# Designing a minibinder against methylmalonyl-CoA epimerase

The target is methylmalonyl-CoA epimerase from Micrococcales.

Target sequence: MSARLIHHIGILVPDLEGAIELWSAITGYTFGPIHRYRSTHYVDDSDPTPHFHDARLSFSVEGAPHIELLEATGEGTHSLAQAGVHHLAFTEILELDDEIERLAQLGVTVNGVDRNPQGEPLLFFTEPRTTSRVRVEFVAPLDHPNVMDDGSPLWRDPATGRLDPWGPRDS

Starting binder: SFEFDYDNGYYSSAQLERFLMKLIRKYRSLERELAEARRSGASGARIRELEASLEFLEAKMDAVIRVLRRRA

Structure prediction before any mutation:
Amino acid sequence: MSARLIHHIGILVPDLEGAIELWSAITGYTFGPIHRYRSTHYVDDSDPTPHFHDARLSFSVEGAPHIELLEATGEGTHSLAQAGVHHLAFTEILELDDEIERLAQLGVTVNGVDRNPQGEPLLFFTEPRTTSRVRVEFVAPLDHPNVMDDGSPLWRDPATGRLDPWGPRDS
Amino acid sequence: SFEFDYDNGYYSSAQLERFLMKLIRKYRSLERELAEARRSGASGARIRELEASLEFLEAKMDAVIRVLRRRA
């Protein structure tokens, strides 16, 4: 079996617009438009009742691995207390329930799960204490693109015309 | 050059076939939703959203089919 390759590194920041300007300047990376991943059935240790979670984020054009800048909000996994290098992510994980079970056999637990209305996991984060103090994210194949602030789809690659589930590559 | 990559050695052909069937079911469900949205006079934004989701799923189905054909 081949190794999974990192898709993105998530950096949680207090001020997304400011971070985009700073990270562009210090790294030379190009960041796309701010967009949102909206969770309707998010659960984490701070709030185990399914709830809304609305993540504002921007991906670097450069990658993989991409840099994902995302804005701290609320309590729990995305609070300001969690700012900094936030997660390493693997995407297109076909069977997240099987992955959760496999990880549990290795002593890895989860903290942060988004599910669809049918109860299927769409993504999860590991509990960092069980993964060497590094949060790891596993993401299912999404069945729809992320959205812009105005609700329009964020998913057409301008170079190929193909849909891009991880955000724009605006040049 | 970003594309969905399912030929990474991590998934068996059986797993990919099961995933493809899931994609097809979702695609057909959205096709019905789009047809209803058009009949009911839904907004242009809603129509574009459904069309974008269908194209998104189609790209994934194409990527999975390519891998299954290479393994056949």

All structures here are predicted, and every verdict on binding comes from evaluating those models, not from measurement.

## The binder's N-terminal loop and helices

What does Y10W/S40A/A52Y do to the starting binder?

Result: Predicted affinity increases greatly. In the binder's loop, Tyr10 lay against target Arg4; the larger Trp10 also reaches Met1 and Arg102 and hydrogen-bonds to the Ser2 backbone. On helix 2, Tyr52 trades alanine's contact with target Pro153 for packing on Pro145 and a hydrogen bond to the Leu163 backbone. Position 40, on helix 1, makes no lasting contact either way.

The binder shifts, pairing its Asn8 backbone with that of target Ser2 but losing some contacts, including the salt bridge from its Lys26 to target Asp143. The larger aromatics plausibly drive the gain, though neither is tested alone. This variant becomes the parent, the design on which further mutations are made.

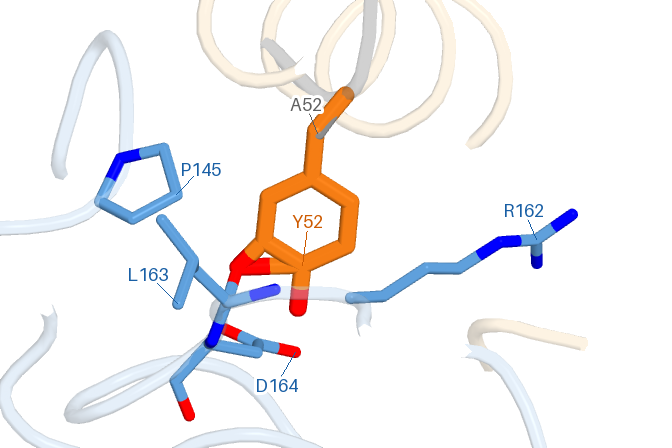
A52Y near target Pro145, Arg162, Leu163 and Asp164, with the old side chain gray, the new one orange and target residues blue. Only one of the repeated predictions is pictured each time, with dashes for its possible hydrogen bonds; the text counts only contacts that most of the models share.

How does Y11W/Y52V/K60P compare with the parent?

Result: It underperforms in silico. The binder's loop residue Tyr11 hydrogen-bonds to target Arg4 and the Glu92 backbone and rests on Leu94, whereas Trp11 only packs against Ile93 and Leu94. Val52 loses steady contact. Pro60 gives up lysine's salt bridge to target Glu92 and hydrogen bond to the Leu142 backbone, and may also distort helix 2. Any of these losses could contribute.

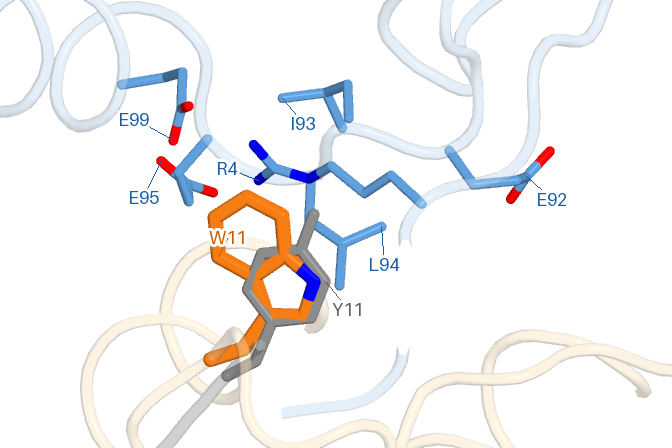
Y11W with target Arg4, Glu92, Ile93, Leu94, Glu95 and Glu99.

What happens with E3K/Y11D/K60M?

Result: The calculation strongly disfavors it. No reliable complex emerges, so the new contacts are unknown. Binder Glu3 had no stable partner, but Asp11 removes an aromatic ring from target Leu94, and neutral Met60 cannot form a salt bridge with target Glu92.

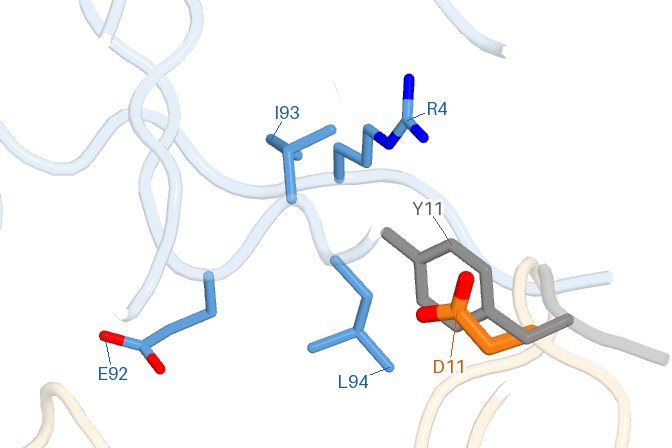
Y11D with target Arg4, Glu92, Ile93 and Leu94.

How does F19V/Y52E/E55D, spanning both helices, fare?

Result: It is predicted to bind much worse. Its placement is uncertain. In the parent, Phe19 covers target Leu94 and Pro141, Tyr52 lies on Pro145, and Glu55 pairs with Arg162. Removing the rings probably sacrifices nonpolar packing, while the shorter Asp55 may not reach its partner.

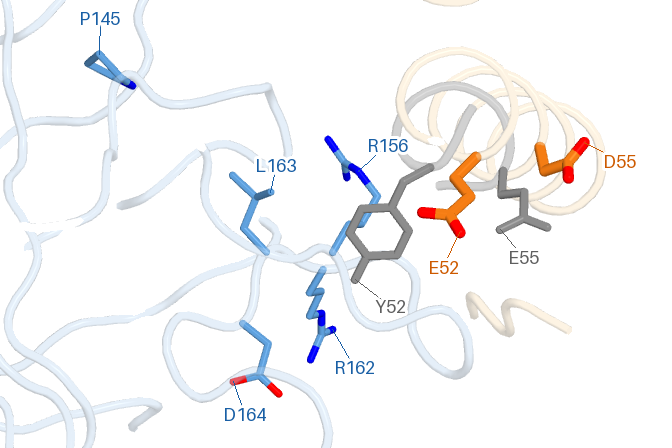
Y52E and E55D with target Pro145, Arg156, Arg162, Leu163 and Asp164.

What is the effect of N8L in the loop?

Result: Predicted affinity decreases sharply. Binder Asn8 makes a backbone-to-backbone hydrogen bond with target Ser2, while Leu8 merely grazes Leu94 in a different binding arrangement. Leucine has the same backbone groups, so the effect may be indirect: asparagine suits turn conformations that leucine adopts less readily.

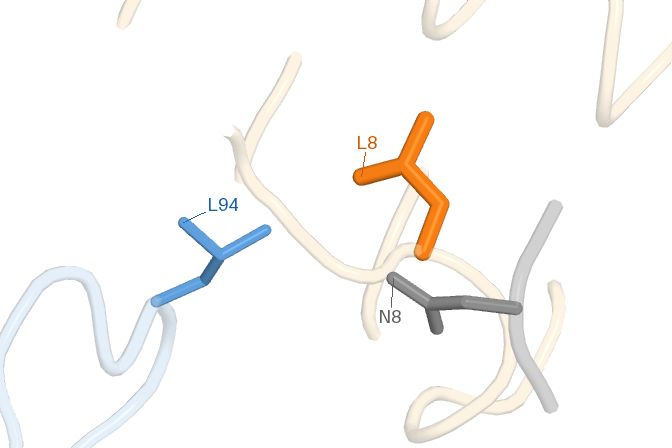
N8L with target Leu94.

What does K60F do on helix 2?

Result: It is predicted to be deleterious. The binder docks differently, with Phe60 against target Leu94 and Pro141 in place of lysine's bonds to Glu92 and the Leu142 backbone. The new hydrophobic contact apparently fails to replace an amine that complements both an acid and a backbone carbonyl.

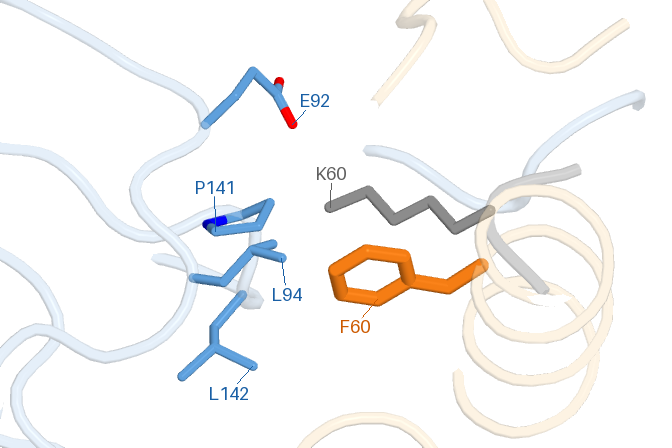
K60F with target Glu92, Leu94, Pro141 and Leu142.

How does G9W/K26S/K60N perform?

Result: It underperforms by a wide margin in silico. The modelled placement is unreliable. Binder Gly9 only brushes target Met1, and tryptophan could restrict the loop there. Ser26 may be too short to preserve lysine's packing on target Asp143, and Asn60, though polar, lacks the charge to pair with target Glu92.

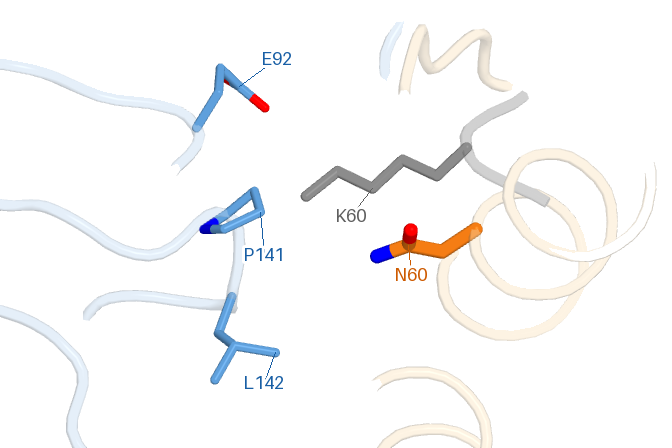
K60N with target Glu92, Pro141 and Leu142.

What follows from E3Y/W10L/F19Y?

Result: This variant is heavily disfavored by the calculation. Binder Tyr3 gains contact with target Arg162, and Tyr19 keeps phenylalanine's partners, Leu94 and Pro141. Leu10 touches target Ser2 and Arg4 but loses Met1, Arg102 and the hydrogen bond to Ser2. As the binder shifts, its Asn8 also releases Ser2. A loosened hold on the target's N-terminus is a plausible, though not isolated, cause.

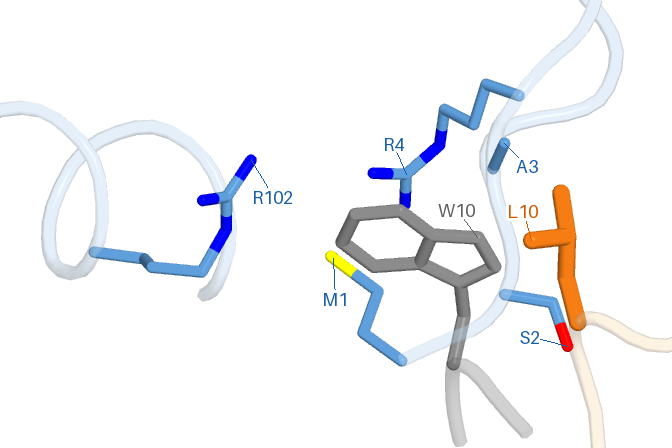
W10L with target Met1, Ser2, Ala3, Arg4 and Arg102.

How does F2K/Y11L/L57F compare?

Result: Predicted affinity falls steeply. There is no trustworthy model of the complex. In the parent, Phe2 skims target Arg162 and Leu57 sits against Asp143. Leu11 remains hydrophobic, but its side chain cannot hydrogen-bond to target Arg4. The contributions of these mutations cannot be separated.

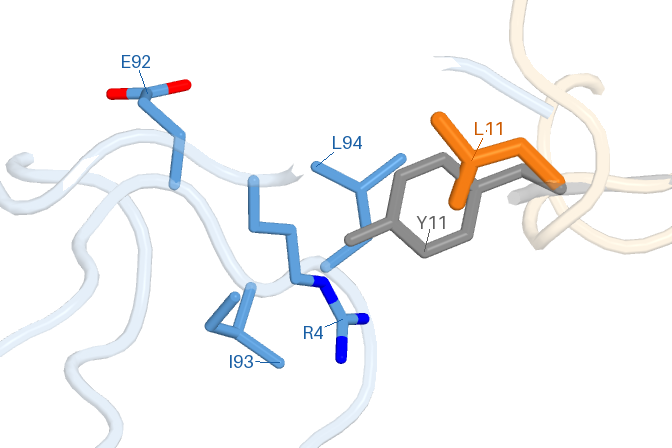
Y11L with target Arg4, Glu92, Ile93 and Leu94.

## Helix 1 and the loop leading into it

What does L16P do?

Result: It is predicted to be highly deleterious. Binder Leu16 makes only glancing contact with target Leu94, so lost packing hardly explains why the variant finds no dependable placement. Proline lacks the backbone NH that a helix uses for hydrogen bonding and probably disrupts helix 1.

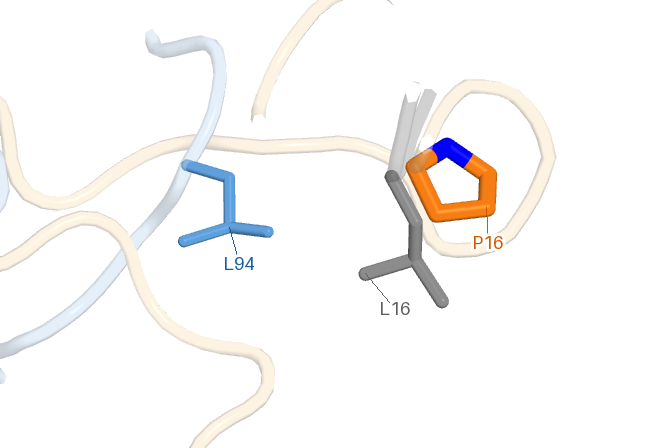
L16P with target Leu94.

What is the outcome of S1K/G9V/Q15Y?

Result: The variant is predicted to bind far worse. The model cannot position it with confidence, and the old contacts explain little: binder Ser1 has no steady partner, Gly9 grazes target Met1, and Gln15 lightly touches Glu95 and Asp98. This is another replacement of Gly9, whose backbone freedom may matter, but that remains an inference.

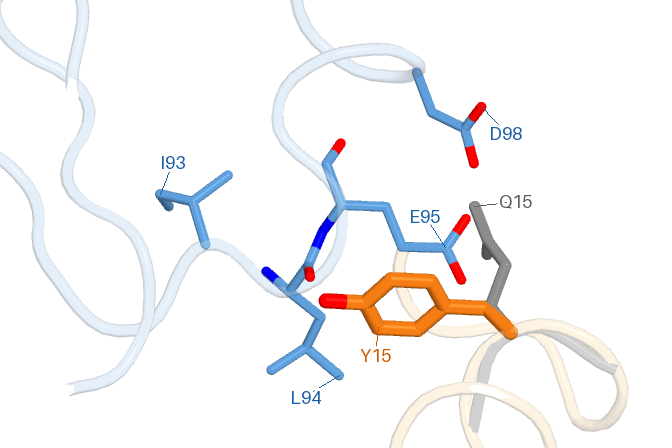
Q15Y with target Ile93, Leu94, Glu95 and Asp98.

What happens with F19W?

Result: It outperforms the parent by a wide margin in silico. Binder Trp19 retains phenylalanine's packing on target Leu94 and Pro141 and extends to Leu142 and Asp143. The broad indole seems to cover this patch more fully than a single ring can. The binder also shifts, so that its Ser1 backbone bonds to that of target Arg169 and its Phe2 settles against Glu92 and Gly167. With F19W carried forward, this variant is the new parent.

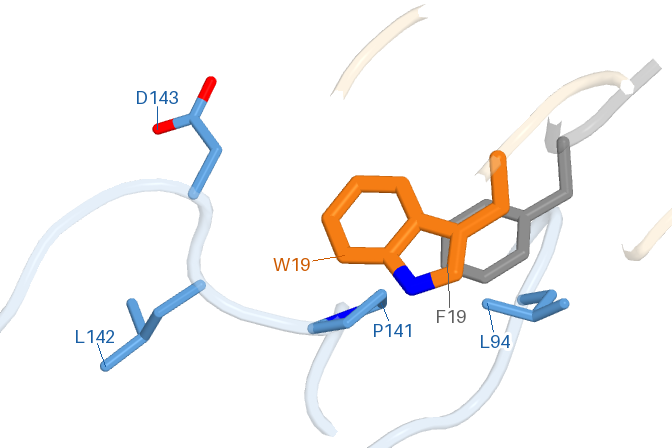
F19W with target Leu94, Pro141, Leu142 and Asp143.

## Binder residues facing the target's loops

How does F56I on helix 2 fare?

Result: Predicted affinity decreases. Binder Phe56 packs against target Leu142, His144 and Pro145, whereas Ile56 holds no steady contact. The binder moves, gaining bonds from its Gln15 and Arg18 to target Asp98 but losing its Ser1 bond to Arg169 and Phe2 packing on Glu92 and Gly167. Hydrophobicity alone seems insufficient without the ring's reach and flat face.

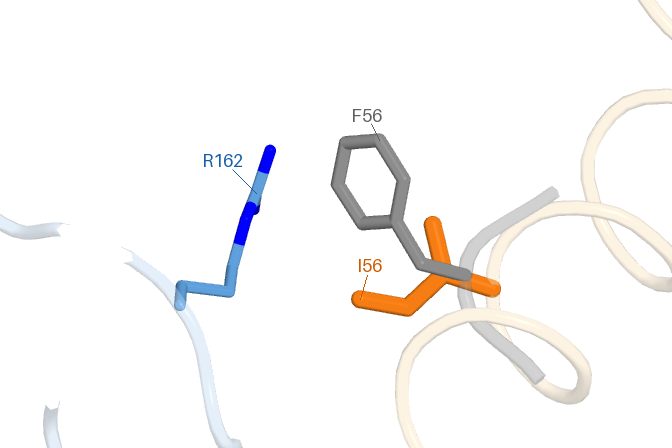
F56I with target Arg162.

What does F2R/Y11N/W19Y do?

Result: The calculation disfavors it strongly. No credible complex is obtained. The mutations replace binder Phe2, which lies on target Glu92, Gly167 and Pro168; remove the Tyr11 ring from Ile93 and Leu94; and shrink the ring at position 19. Several packing sites probably suffer together.

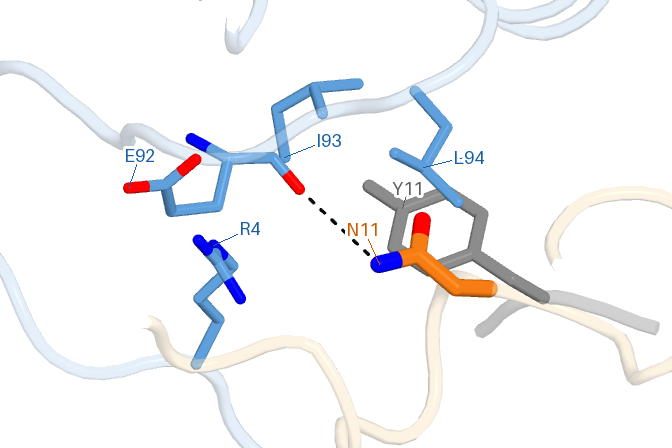
Y11N with target Arg4, Glu92, Ile93 and Leu94.

What is the effect of Y11F alone?

Result: It is predicted to bind much worse. In the parent, Tyr11 hydrogen-bonds to target Arg4 and the backbones of Glu92 and Leu94 while packing on Ile93 and Leu94. Phenylalanine lacks only the hydroxyl, yet the complex can no longer be placed reliably. This site therefore appears to need both the ring and its polar tip, consistent with the Trp, Asp, Leu and Asn variants.

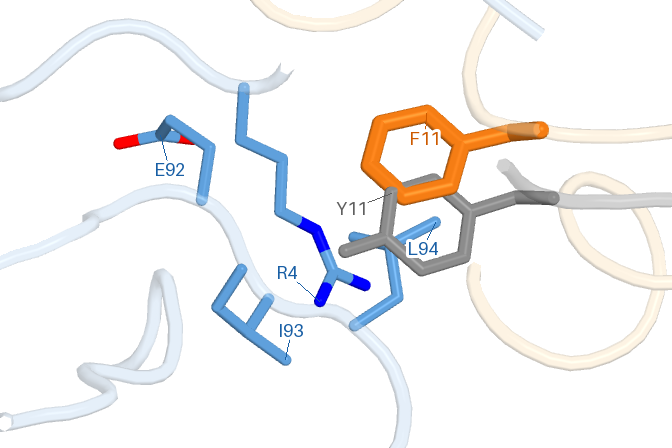
Y11F with target Arg4, Glu92, Ile93 and Leu94.

How does F2E/Y6V/F56D perform?

Result: It greatly underperforms in silico. Binder Glu2 and Asp56 keep none of the phenylalanines' steady contacts. Val6 touches target Leu94 in place of tyrosine's hydrogen bond and packing with Glu92. In the shifted complex, binder Phe4 moves from target Arg169 to Leu94 and Pro141. Lost aromatic surface is a likely cause, and the added acids may be unwelcome near target Glu92 and Asp143.

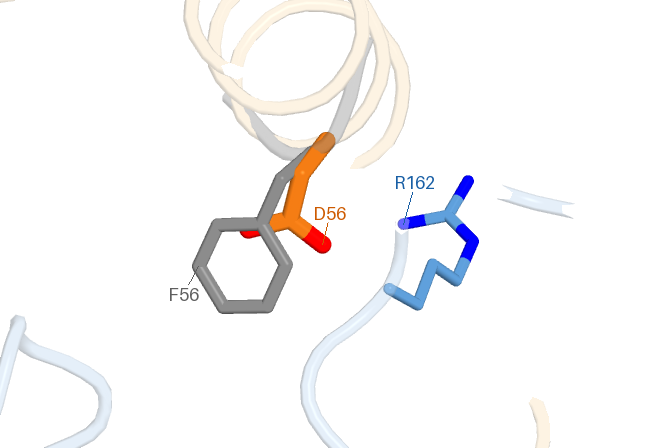
F56D with target Arg162.

What does K60M do on its own?

Result: Predicted affinity decreases greatly. Binder Met60 rests on target Pro141 but forfeits the Glu92 salt bridge and the hydrogen bond to the Leu142 backbone. The binder shifts, and salt bridges gained elsewhere do not compensate. Methionine resembles lysine in shape, which points to the charged amine as the important feature; Pro, Phe and Asn lack it too.

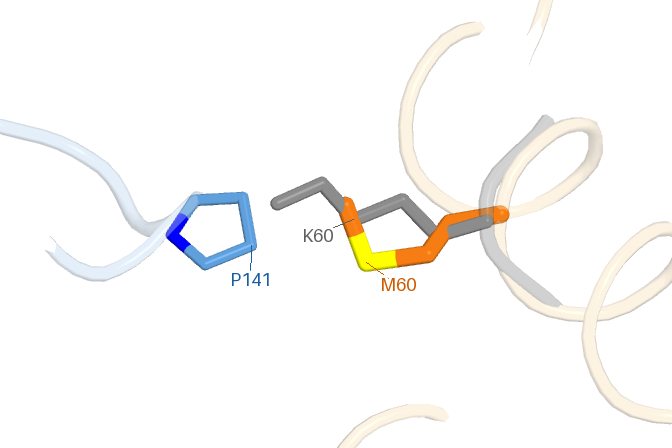
K60M with target Pro141.

What happens with K26Y on helix 1?

Result: It is predicted to be strongly deleterious. Binder Tyr26 keeps lysine's packing on target Asp143 and adds a hydrogen bond, so local contacts do not explain the outcome. The binder shifts, however, losing its Ser1 bond to target Arg169 and Phe2 packing on Glu92 and Gly167. That movement, or the loss of positive charge near Asp143, may be responsible.

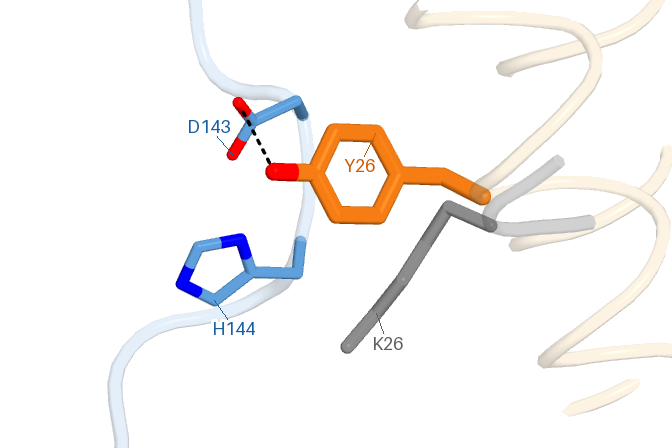
K26Y with target Asp143 and His144.

## What the target wants from a binder

The best design carries Y10W/F19W/S40A/A52Y. It is predicted to bind far better than the starting binder, and its interface is modelled with confidence.

Final binder: SFEFDYDNGWYSSAQLERWLMKLIRKYRSLERELAEARRAGASGARIRELEYSLEFLEAKMDAVIRVLRRRA

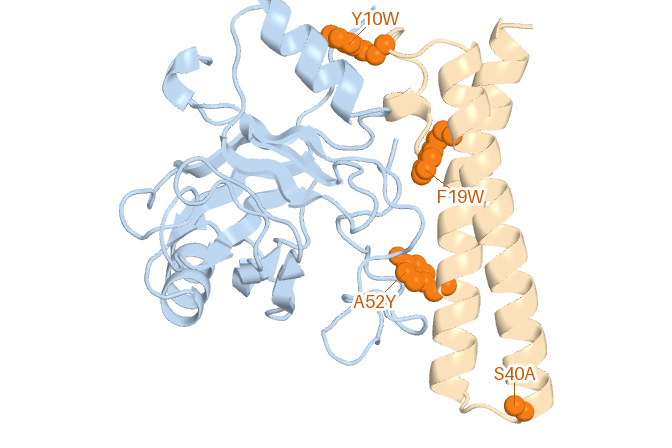
The final complex, with the target pale blue, the binder pale orange and side chains that differ from the start as orange spheres.

The predictions favor broad aromatic side chains laid across the target's loops. The clearest cases are binder Trp19, spanning target Leu94 and Pro141 to Asp143, and binder Phe56, against Leu142, His144 and Pro145. They also favor Trp10 at the target's N-terminus and Tyr52 beside target Pro145, although the evidence for these, and for binder Phe2 and Tyr6 at target Glu92, comes only from combined mutations.

Specific polar groups appear equally important. The calculations prefer tyrosine, with its hydroxyl, at binder position 11 to link target Arg4 with the Glu92–Leu94 segment. At position 60 they prefer lysine, which bridges target Glu92 and the Leu142 backbone. They also support keeping binder Asn8, Lys26 and, less certainly, Gly9.

The predictions argue against shrinking the interface aromatics, removing the charge at position 60, or placing proline in the helices. They also caution against judging a mutation by one new contact, since a shift of the whole binder can cost more elsewhere.